The target is a bacterial YdhG-like domain-containing protein, possibly a single domain of a longer chain. The site is a group of strands with their adjoining loops and the edge of a helix, and the binder is a nanobody.

Target sequence: MKEETIETYIQKFPENIQEILKRVREIILSCNTELEETIKYGIPTFILHGNLVHFAAYKKHLGFYPDPSGVEAFKDKLEGYTISKGGIQFLYTESIPYDLIAEITLFRVKENIEKAQKKSV

Starting nanobody: DVQLQESGGGSVQAGGSLTLSCTASGLIFSIPLMGWYRQAPGKERELIATINDGGITEYKDSVQGRFIITRDNTGDNTKSTVTLQMNRLKPEDTAVYYCNTQDPDFETDTWGQGTRVTVSS

A model of the two together, with the target as the first chain:
């Protein structure tokens, strides 16, 4: 089995979807300079003191997985979207809310940093 | 709360065929990646085939061309069934076969109980 990267993952999709995925990737990376990129659960995964966020391309929507804490913290801004405990669906036929993705990612960055700092006390 | 139900398996002479089936239920979102692992006595569990939500497959070299993984998702995405068609079986294929799902929503792996396949010469 070949080892997959976020780049090889994105390349599997149609070009219009690739442009969305590349933009989501760059937005997430811009939230903190120390993020690591990997593949977990078969999808793009970002690491900062543990798992931070994931995203996945589906046939009709982008899946964004900021952990249950990220979904709960932004529950009011997520009205109108389909959500699960740890995931959010963004339809390709609607505008992808890149600013909201950035907000949720920054929340998760802060959360993971704070949890890591508690261990040093 | 993903649940896996495996079926199939058994004993077959070398050159024969078997079909394994695995249904994942209790899904909220579609699972991005499902797959089959196997474990021969005294050996490590090895990944042999994967299939993503869109039907993109990957195979371990030792089964490429002999095994075919397919996937069917229900229209509401609450269940997914993967099937492993195993052709031209060899004694070296004797193992316990495990269905696996990787769920980014809860960041968990779910494993089937295992299905024994015995290939006699």
């Amino acid at each position: 089995m070949k080892e997959e990267t976020i780049e090889t993952y994105i390349q599997k999709f149609p070009e219009n979807i690739q442009e969305i995925l590349k933009r989501v990737r760059e937005i997430i990376l811009s939230c903190n300079t120390e993020l690591e990129e990997t593949i977990k659960y078969g999808i793009p995964t970002f690491i900062l003191h543990g798992n931070l966020v994931h995203f996945a391309a589906y046939k009709k929507h982008l899946g964004f997985y900021p952990d249950p804490s990220g979904v709960e913290a932004f529950k009011d801004k997520l009205e109108g979207y389909t959500i699960s405990k740890g995931g959010i669906q963004f339809l390709y036929t609607e505008s992808i809310p890149y600013d909201l993705i950035a907000e949720i990612t920054l929340f998760r960055v802060k959360e993971n940093i704070e949890k890591a700092q508690k261990k040093s006390v | 709360d993903v649940q896996l139900q495996e079926s199939g398996g058994g004993s077959v002479q070398a050159g024969g065929s078997l079909t394994l089936s695995c249904t994942a239920s209790g899904l909220i979102f579609s699972i991005p990646l499902m797959g089959w692992y196997r474990q021969a006595p005294g050996k490590e569990r090895e990944l042999i085939a994967t299939i993503n939500d869109g039907g993109i497959t990957e195979y371990k070299d030792s089964v490429q061309g002999r095994f075919i993984i397919t996937r069917d998702n229900t229209g509401d995405n609450t269940k997914s069934t993967v099937t492993l068609q195993m052709n031209r079986l060899k004694p070296e294929d004797t193992a316990v076969y495990y269905c696996n799902t990787q769920d980014p929503d809860f960041e968990t792996d779910t494993w089937g109980q295992g299905t024994r396949v015995t290939v006699s010469s």

Every structure and binding change here comes from computation, and none has been checked by experiment. Numbering runs sequentially along each chain, without an antibody scheme.

In the starting model, which is the first running best, CDR1 reaches from target Y58 to the loop around target S84. CDR2 faces target M1, K12 and Y58, while CDR3 lies across target Y41, H54 and Y65.

## Design 1: P32→R

P32 in CDR1 rests against target I43. Due to P32→R, the predicted interaction is severely undermined. No reliable pose emerges, perhaps because a long, charged side chain suits this hydrophobic contact poorly, or because the loop needs proline's rigidity.

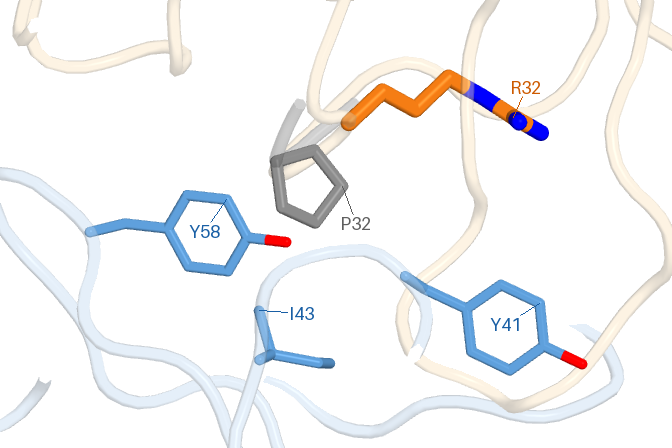
P32→R laid onto the earlier pose, with the old side chain gray, the new one orange, and target Y41, I43 and Y58 blue. The close-ups each come from a single predicted structure, whose polar contacts are dashed; a bond that most other predictions lack is treated as absent in the text.

## Design 2: E107→V + D109→M

In CDR3, E107 hydrogen-bonds to target N51 and H54, and through its backbone to target Y41, but sits near the like charge of target D67. D109 only grazes that tyrosine. From what the model says, E107→V + D109→M likely diminishes binding greatly. The binder cannot be placed with confidence. Valine's lack of side-chain hydrogen bonds may matter, though either mutation could be responsible.

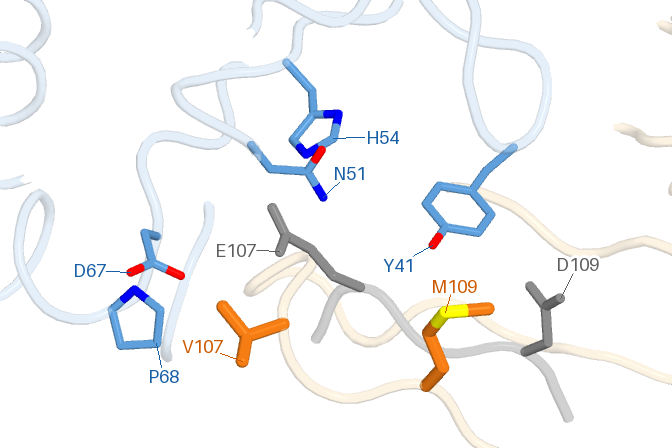
E107→V + D109→M with target Y41, N51, H54 and D67.

## Design 3: Y59→M + E107→F

Binder Y59 in CDR2 brushes target M1, and E107 bonds to target N51 and H54. Computed for Y59→M + E107→F: much weaker binding. There is no dependable pose to inspect. Another nonpolar residue at 107 hints at a need for polarity, but again it is not changed alone.

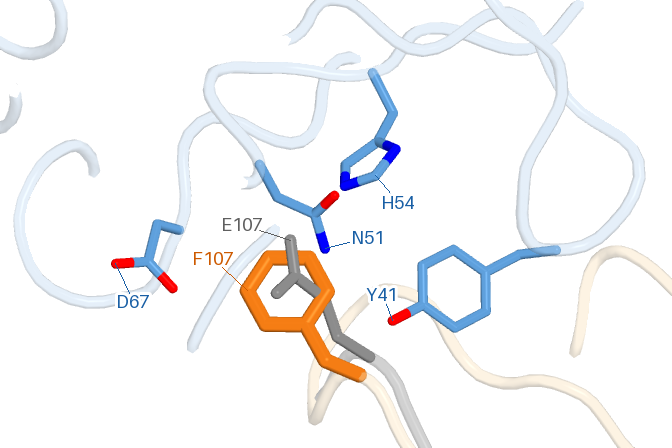
E107→F with target Y41, N51, H54 and D67.

## Design 4: E58→L

Binder E58 in CDR2 forms a salt bridge with target K12. Following E58→L, the nanobody is predicted to bind far more weakly. It finds no settled pose, suggesting that a hydrocarbon is a poor substitute for an acid near this lysine.

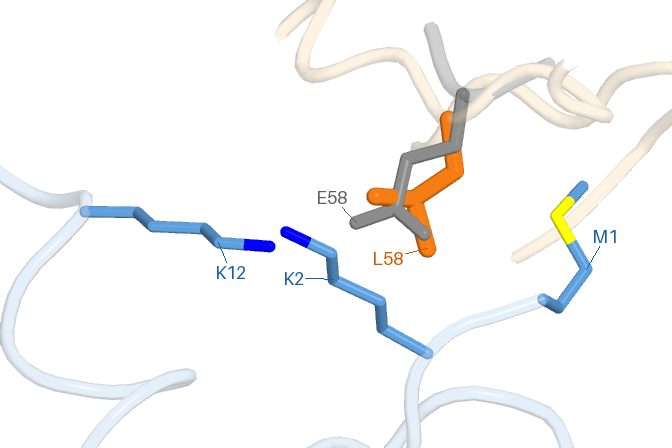
E58→L with target M1, K2 and K12.

## Design 5: D103→T + F106→L

In CDR3, D103 skims target Y41 and F106 makes no lasting contact. The prediction for D103→T + F106→L amounts to a large setback. The complex becomes uncertain, which such sparse contacts do not explain; one or both residues may support the loop's shape.

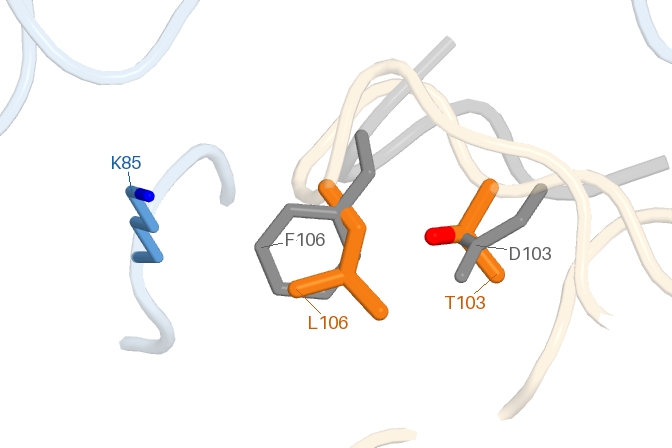
D103→T + F106→L with target K85.

## Design 6: F29→S + E107→P

F29 in CDR1 nestles among target Y65, I83, S84, G87, I88 and Q89, while E107 bonds to target Y41, N51 and H54. According to the prediction, the F29→S + E107→P variant binds far worse than the running best. No convincing pose remains. Serine gives up packing surface, and proline removes both the carboxylate and the backbone NH, but their costs cannot be separated.

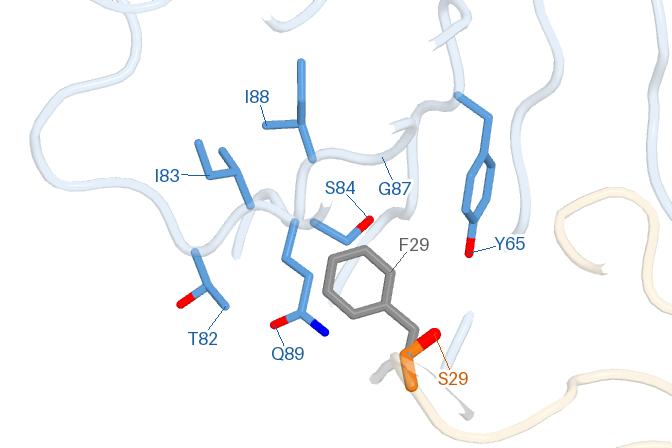
F29→S laid onto the earlier pose, with target Y65, I83, S84 and Q89.

## Design 7: G54→P + E58→D

Binder G54 in CDR2 has no steady partner, and E58 pairs with target K12. Due to G54→P + E58→D, the modelled interaction is reinforced, and both mutations are carried forward.

P54 now leans on target Y58, and binder D53 gains a hydrogen bond to the backbone of target K59. D58 lies against target M1 without the salt bridge, so that bridge is dispensable here. Proline may stiffen the loop while aspartate preserves the negative charge, though neither can take the credit alone.

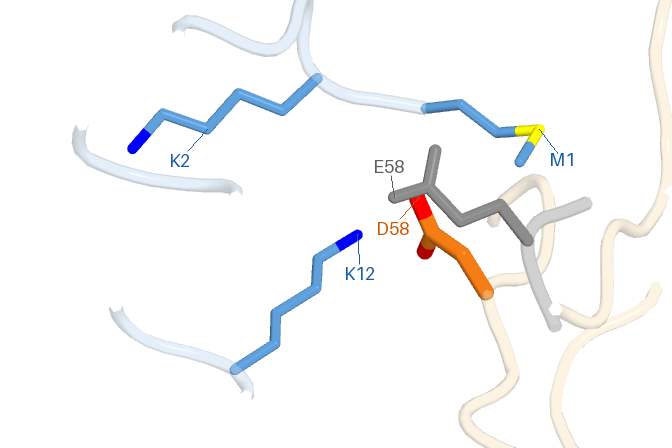
E58→D with target M1, K2 and K12.

## Design 8: L33→W + D58→T

L33 in CDR1 sits on target G42, and D58 on target M1. From what the model says, L33→W + D58→T likely diminishes binding. The larger tryptophan finds no partner beyond target G42, and T58 only brushes target M1 and K12. Unrewarded bulk or the loss of the acid could account for this.

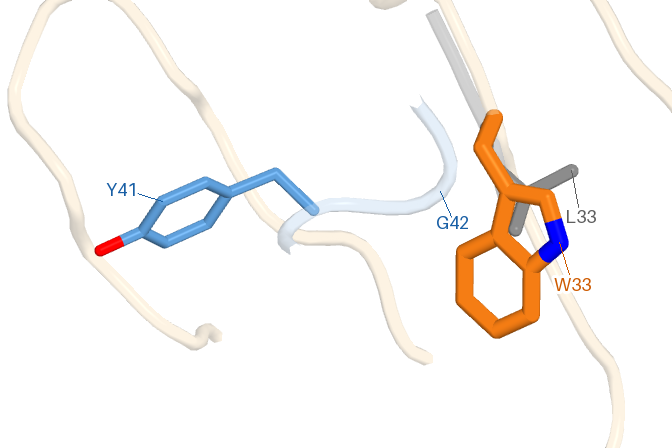
L33→W with target Y41 and G42.

## Design 9: S30→A + D105→F

S30 in CDR1 touches target Y58 and hydrogen-bonds to it through the main chain. D105 in CDR3 lies against target Y65 and bonds to target S84 and the backbone of target G86. The computed result for S30→A + D105→F is much weaker binding, with no trustworthy pose. Alanine could keep a backbone bond, whereas phenylalanine cannot replace aspartate's bonds, making position 105 the likelier cause.

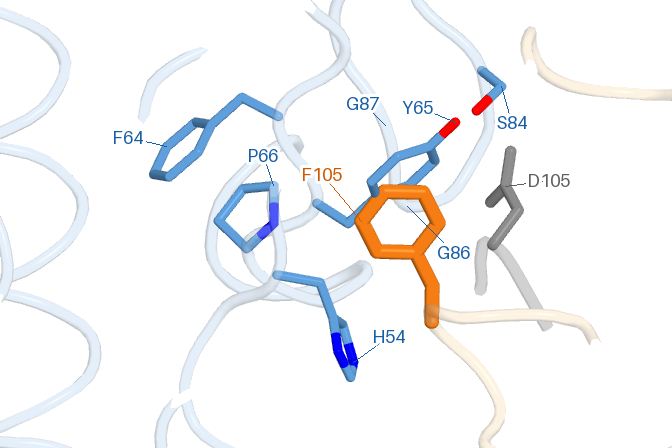
D105→F laid onto the earlier pose, with target Y65, S84 and G86.

## Design 10: I28→L + D103→S

In the running best, I28 in CDR1 contacts target S84, and D103 grazes target Y41. Following I28→L + D103→S, the binder is expected to bind more weakly.

L28 loses steady contact, while S103 remains marginal. Binder L33 gains packing with target Y41, and P104 with target H54. However, Q102 loses its bond to the target Y41 backbone, and E107 loses both its packing on that tyrosine and its bond to target N51. An unfavorable shift of CDR3 seems plausible.

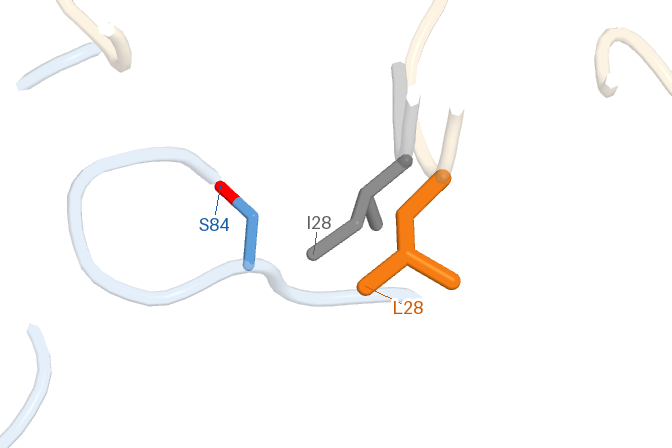
I28→L with target S84.

## Design 11: I56→F + D103→G

I56 in CDR2 lies against target K12 and F13, and D103 scarcely reaches target Y41. In summary, I56→F + D103→G is a large predicted setback. The binder's position is unresolved. The ring may crowd the target, or glycine may loosen CDR3.

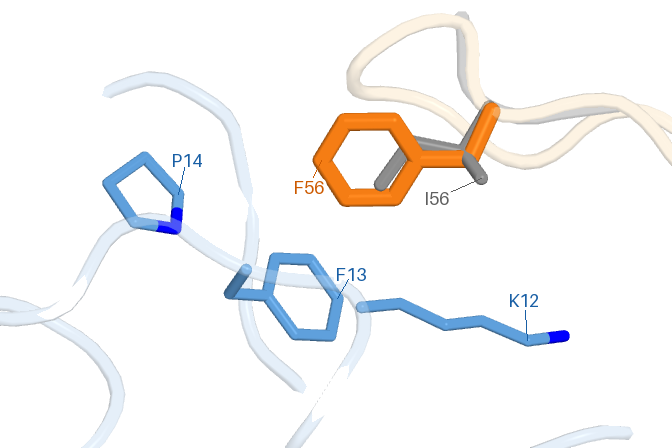
I56→F laid onto the earlier pose, with target K12, F13 and P14.

## Design 12: L33→T + P104→Q

L33 covers target G42, and P104 in CDR3 fits among target Y41, I43 and Y65. According to the prediction, the L33→T + P104→Q variant binds much worse than the running best. No clear pose forms. Flexible, polar glutamine probably suits that largely aromatic patch less than proline does, although threonine may contribute.

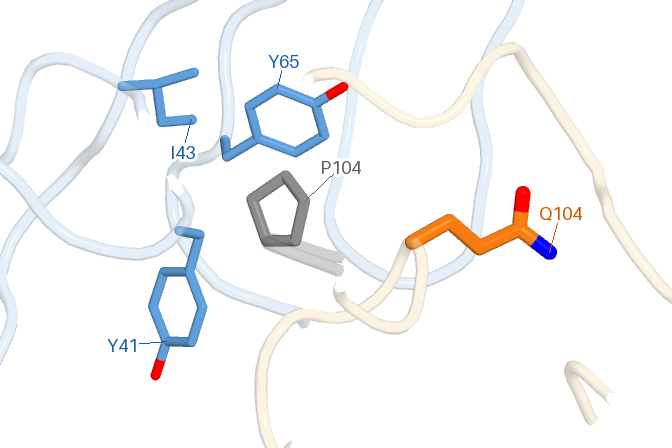
P104→Q laid onto the earlier pose, with target Y41, I43 and Y65.

## Design 13: E107→K

E107 rests on target Y41 and bonds to target N51 and H54, with its carboxylate still near target D67. Due to E107→K, the predicted interaction is reinforced, giving a new running best.

K107 keeps the packing on target Y41 and a hydrogen bond to target H54, lets go of target N51, and forms a salt bridge with target D67. The gain probably comes from turning repulsion into attraction while retaining a side-chain hydrogen bond, something valine, phenylalanine and proline cannot do.

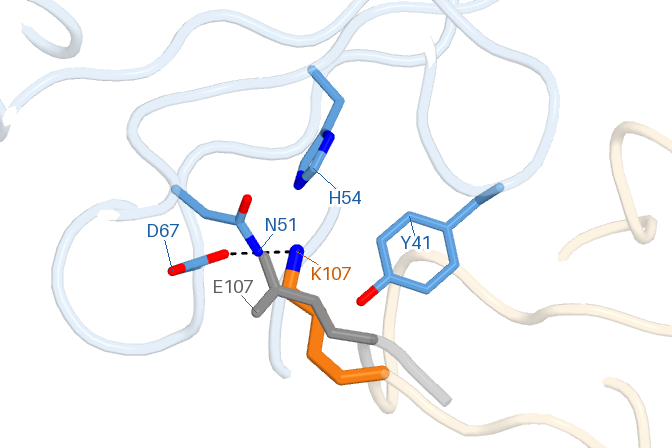
E107→K with target Y41, N51, H54 and D67.

## Design 14: I31→L + Y59→F

I31 in CDR1 has no persistent contact, and binder Y59 just reaches target M1. From what the model says, I31→L + Y59→F likely enhances binding, and both mutations are kept.

L31 brushes target Y58, and F59 still only grazes target M1. Binder P32 gains packing on target Y58, while F29 leaves target Y65 and L33 leaves target G42. CDR1 may have resettled, but these contacts do not clearly explain the gain.

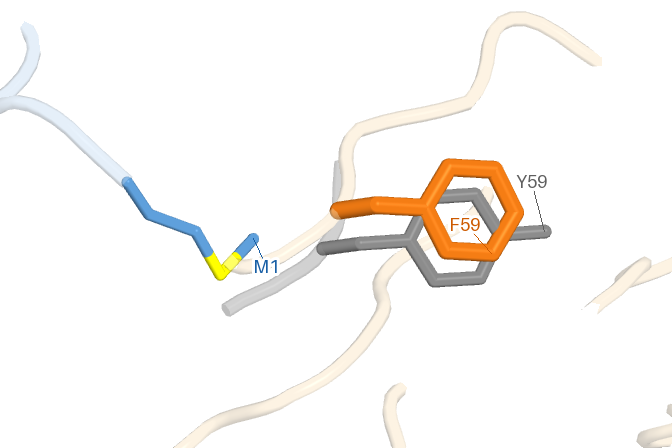
Y59→F with target M1.

## Design 15: F29→E

F29 now lies against target T82, I83, S84, G87 and Q89. Computed for F29→E: essentially unaltered binding, so the running best keeps phenylalanine. E29 hydrogen-bonds to target Y65 and Q89, which apparently compensates for the lost packing on this partly polar surface.

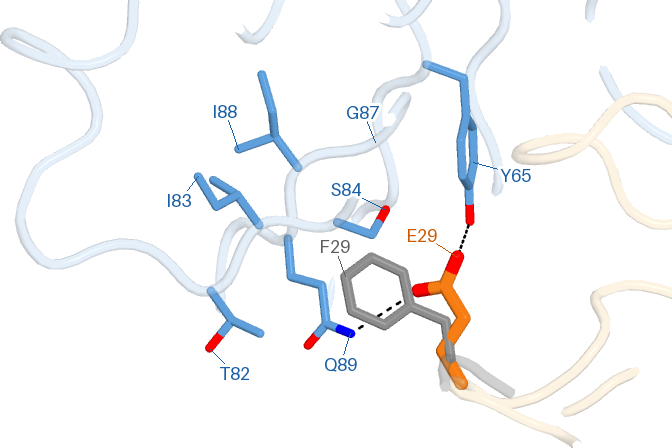
F29→E with target Y65, I83, S84 and Q89.

## Design 16: T50→D + I56→S

In CDR2, T50 contacts target M1, and I56 spans target K12 and F13. Following T50→D + I56→S, the binder is predicted to bind far more weakly.

D50 hardly reaches target M1, and S56 retains only target K12. Binder P54 gains target F13 but loses target K59. Reduced nonpolar contact is a reasonable explanation, though each mutation's share is unknown.

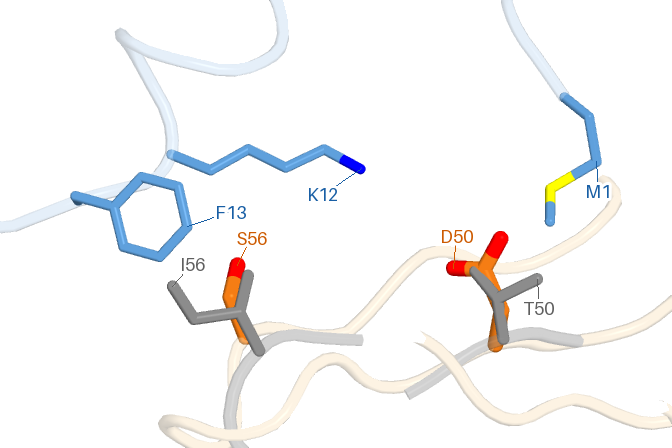
T50→D + I56→S with target M1, K12 and F13.

## Design 17: T50→L

T50 rests against target M1. The prediction for T50→L comes down to a setback. Leucine touches the same methionine, so the contacts offer no explanation; compact, uncharged threonine may simply fit better.

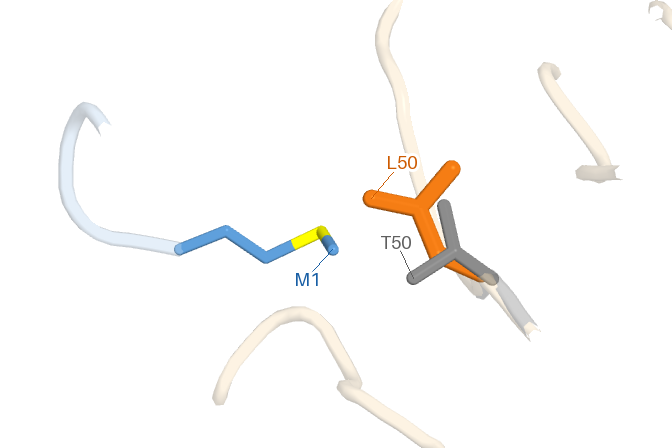
T50→L with target M1.

## The overall best and the target's preferences

Design 14 is the overall best. It carries I31→L + G54→P + E58→D + Y59→F + E107→K, has a confidently modelled interface, and is predicted to bind far better than the start.

Final nanobody: DVQLQESGGGSVQAGGSLTLSCTASGLIFSLPLMGWYRQAPGKERELIATINDPGITDFKDSVQGRFIITRDNTGDNTKSTVTLQMNRLKPEDTAVYYCNTQDPDFKTDTWGQGTRVTVSS

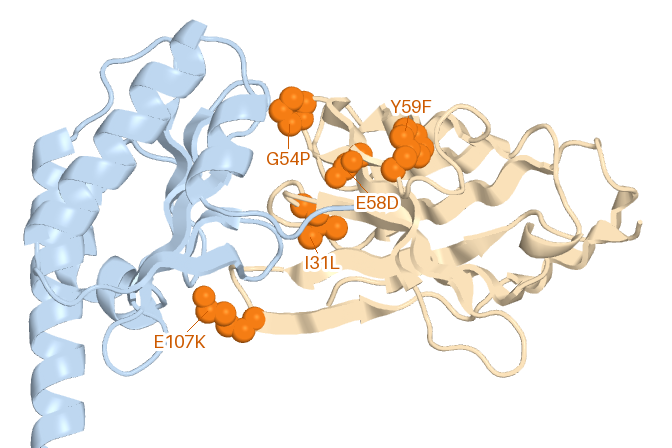
The final complex, with the target pale blue, the binder pale orange, and side chains that differ from the start as orange spheres.

In CDR3, the predictions favor a long, positive, hydrogen-bonding side chain at 107, facing target H54 and D67. This is the only gain traced to a single mutation. The best model also keeps Q102 bonded to the target Y41 backbone, compact P104 among target Y41, I43 and Y65, and D105 bonded to target S84 and G86.

In CDR1 and CDR2, they favor surrounding target Y58 with S30, P32, D53 and P54. Toward the target's N-terminus, they prefer small, uncharged T50, aliphatic I56 and an acid at 58. Position 29 accepts either aromatic packing or glutamate's hydrogen bonds, and L31 and F59 are supported only as a pair.

The predictions argue directly against arginine at 32 and leucine at 50 or 58. With less certainty, because the mutations come in pairs, they also discourage nonpolar residues at 105 or 107 and replacing L33, I56, P104 or even D103, despite its slight contact with the target.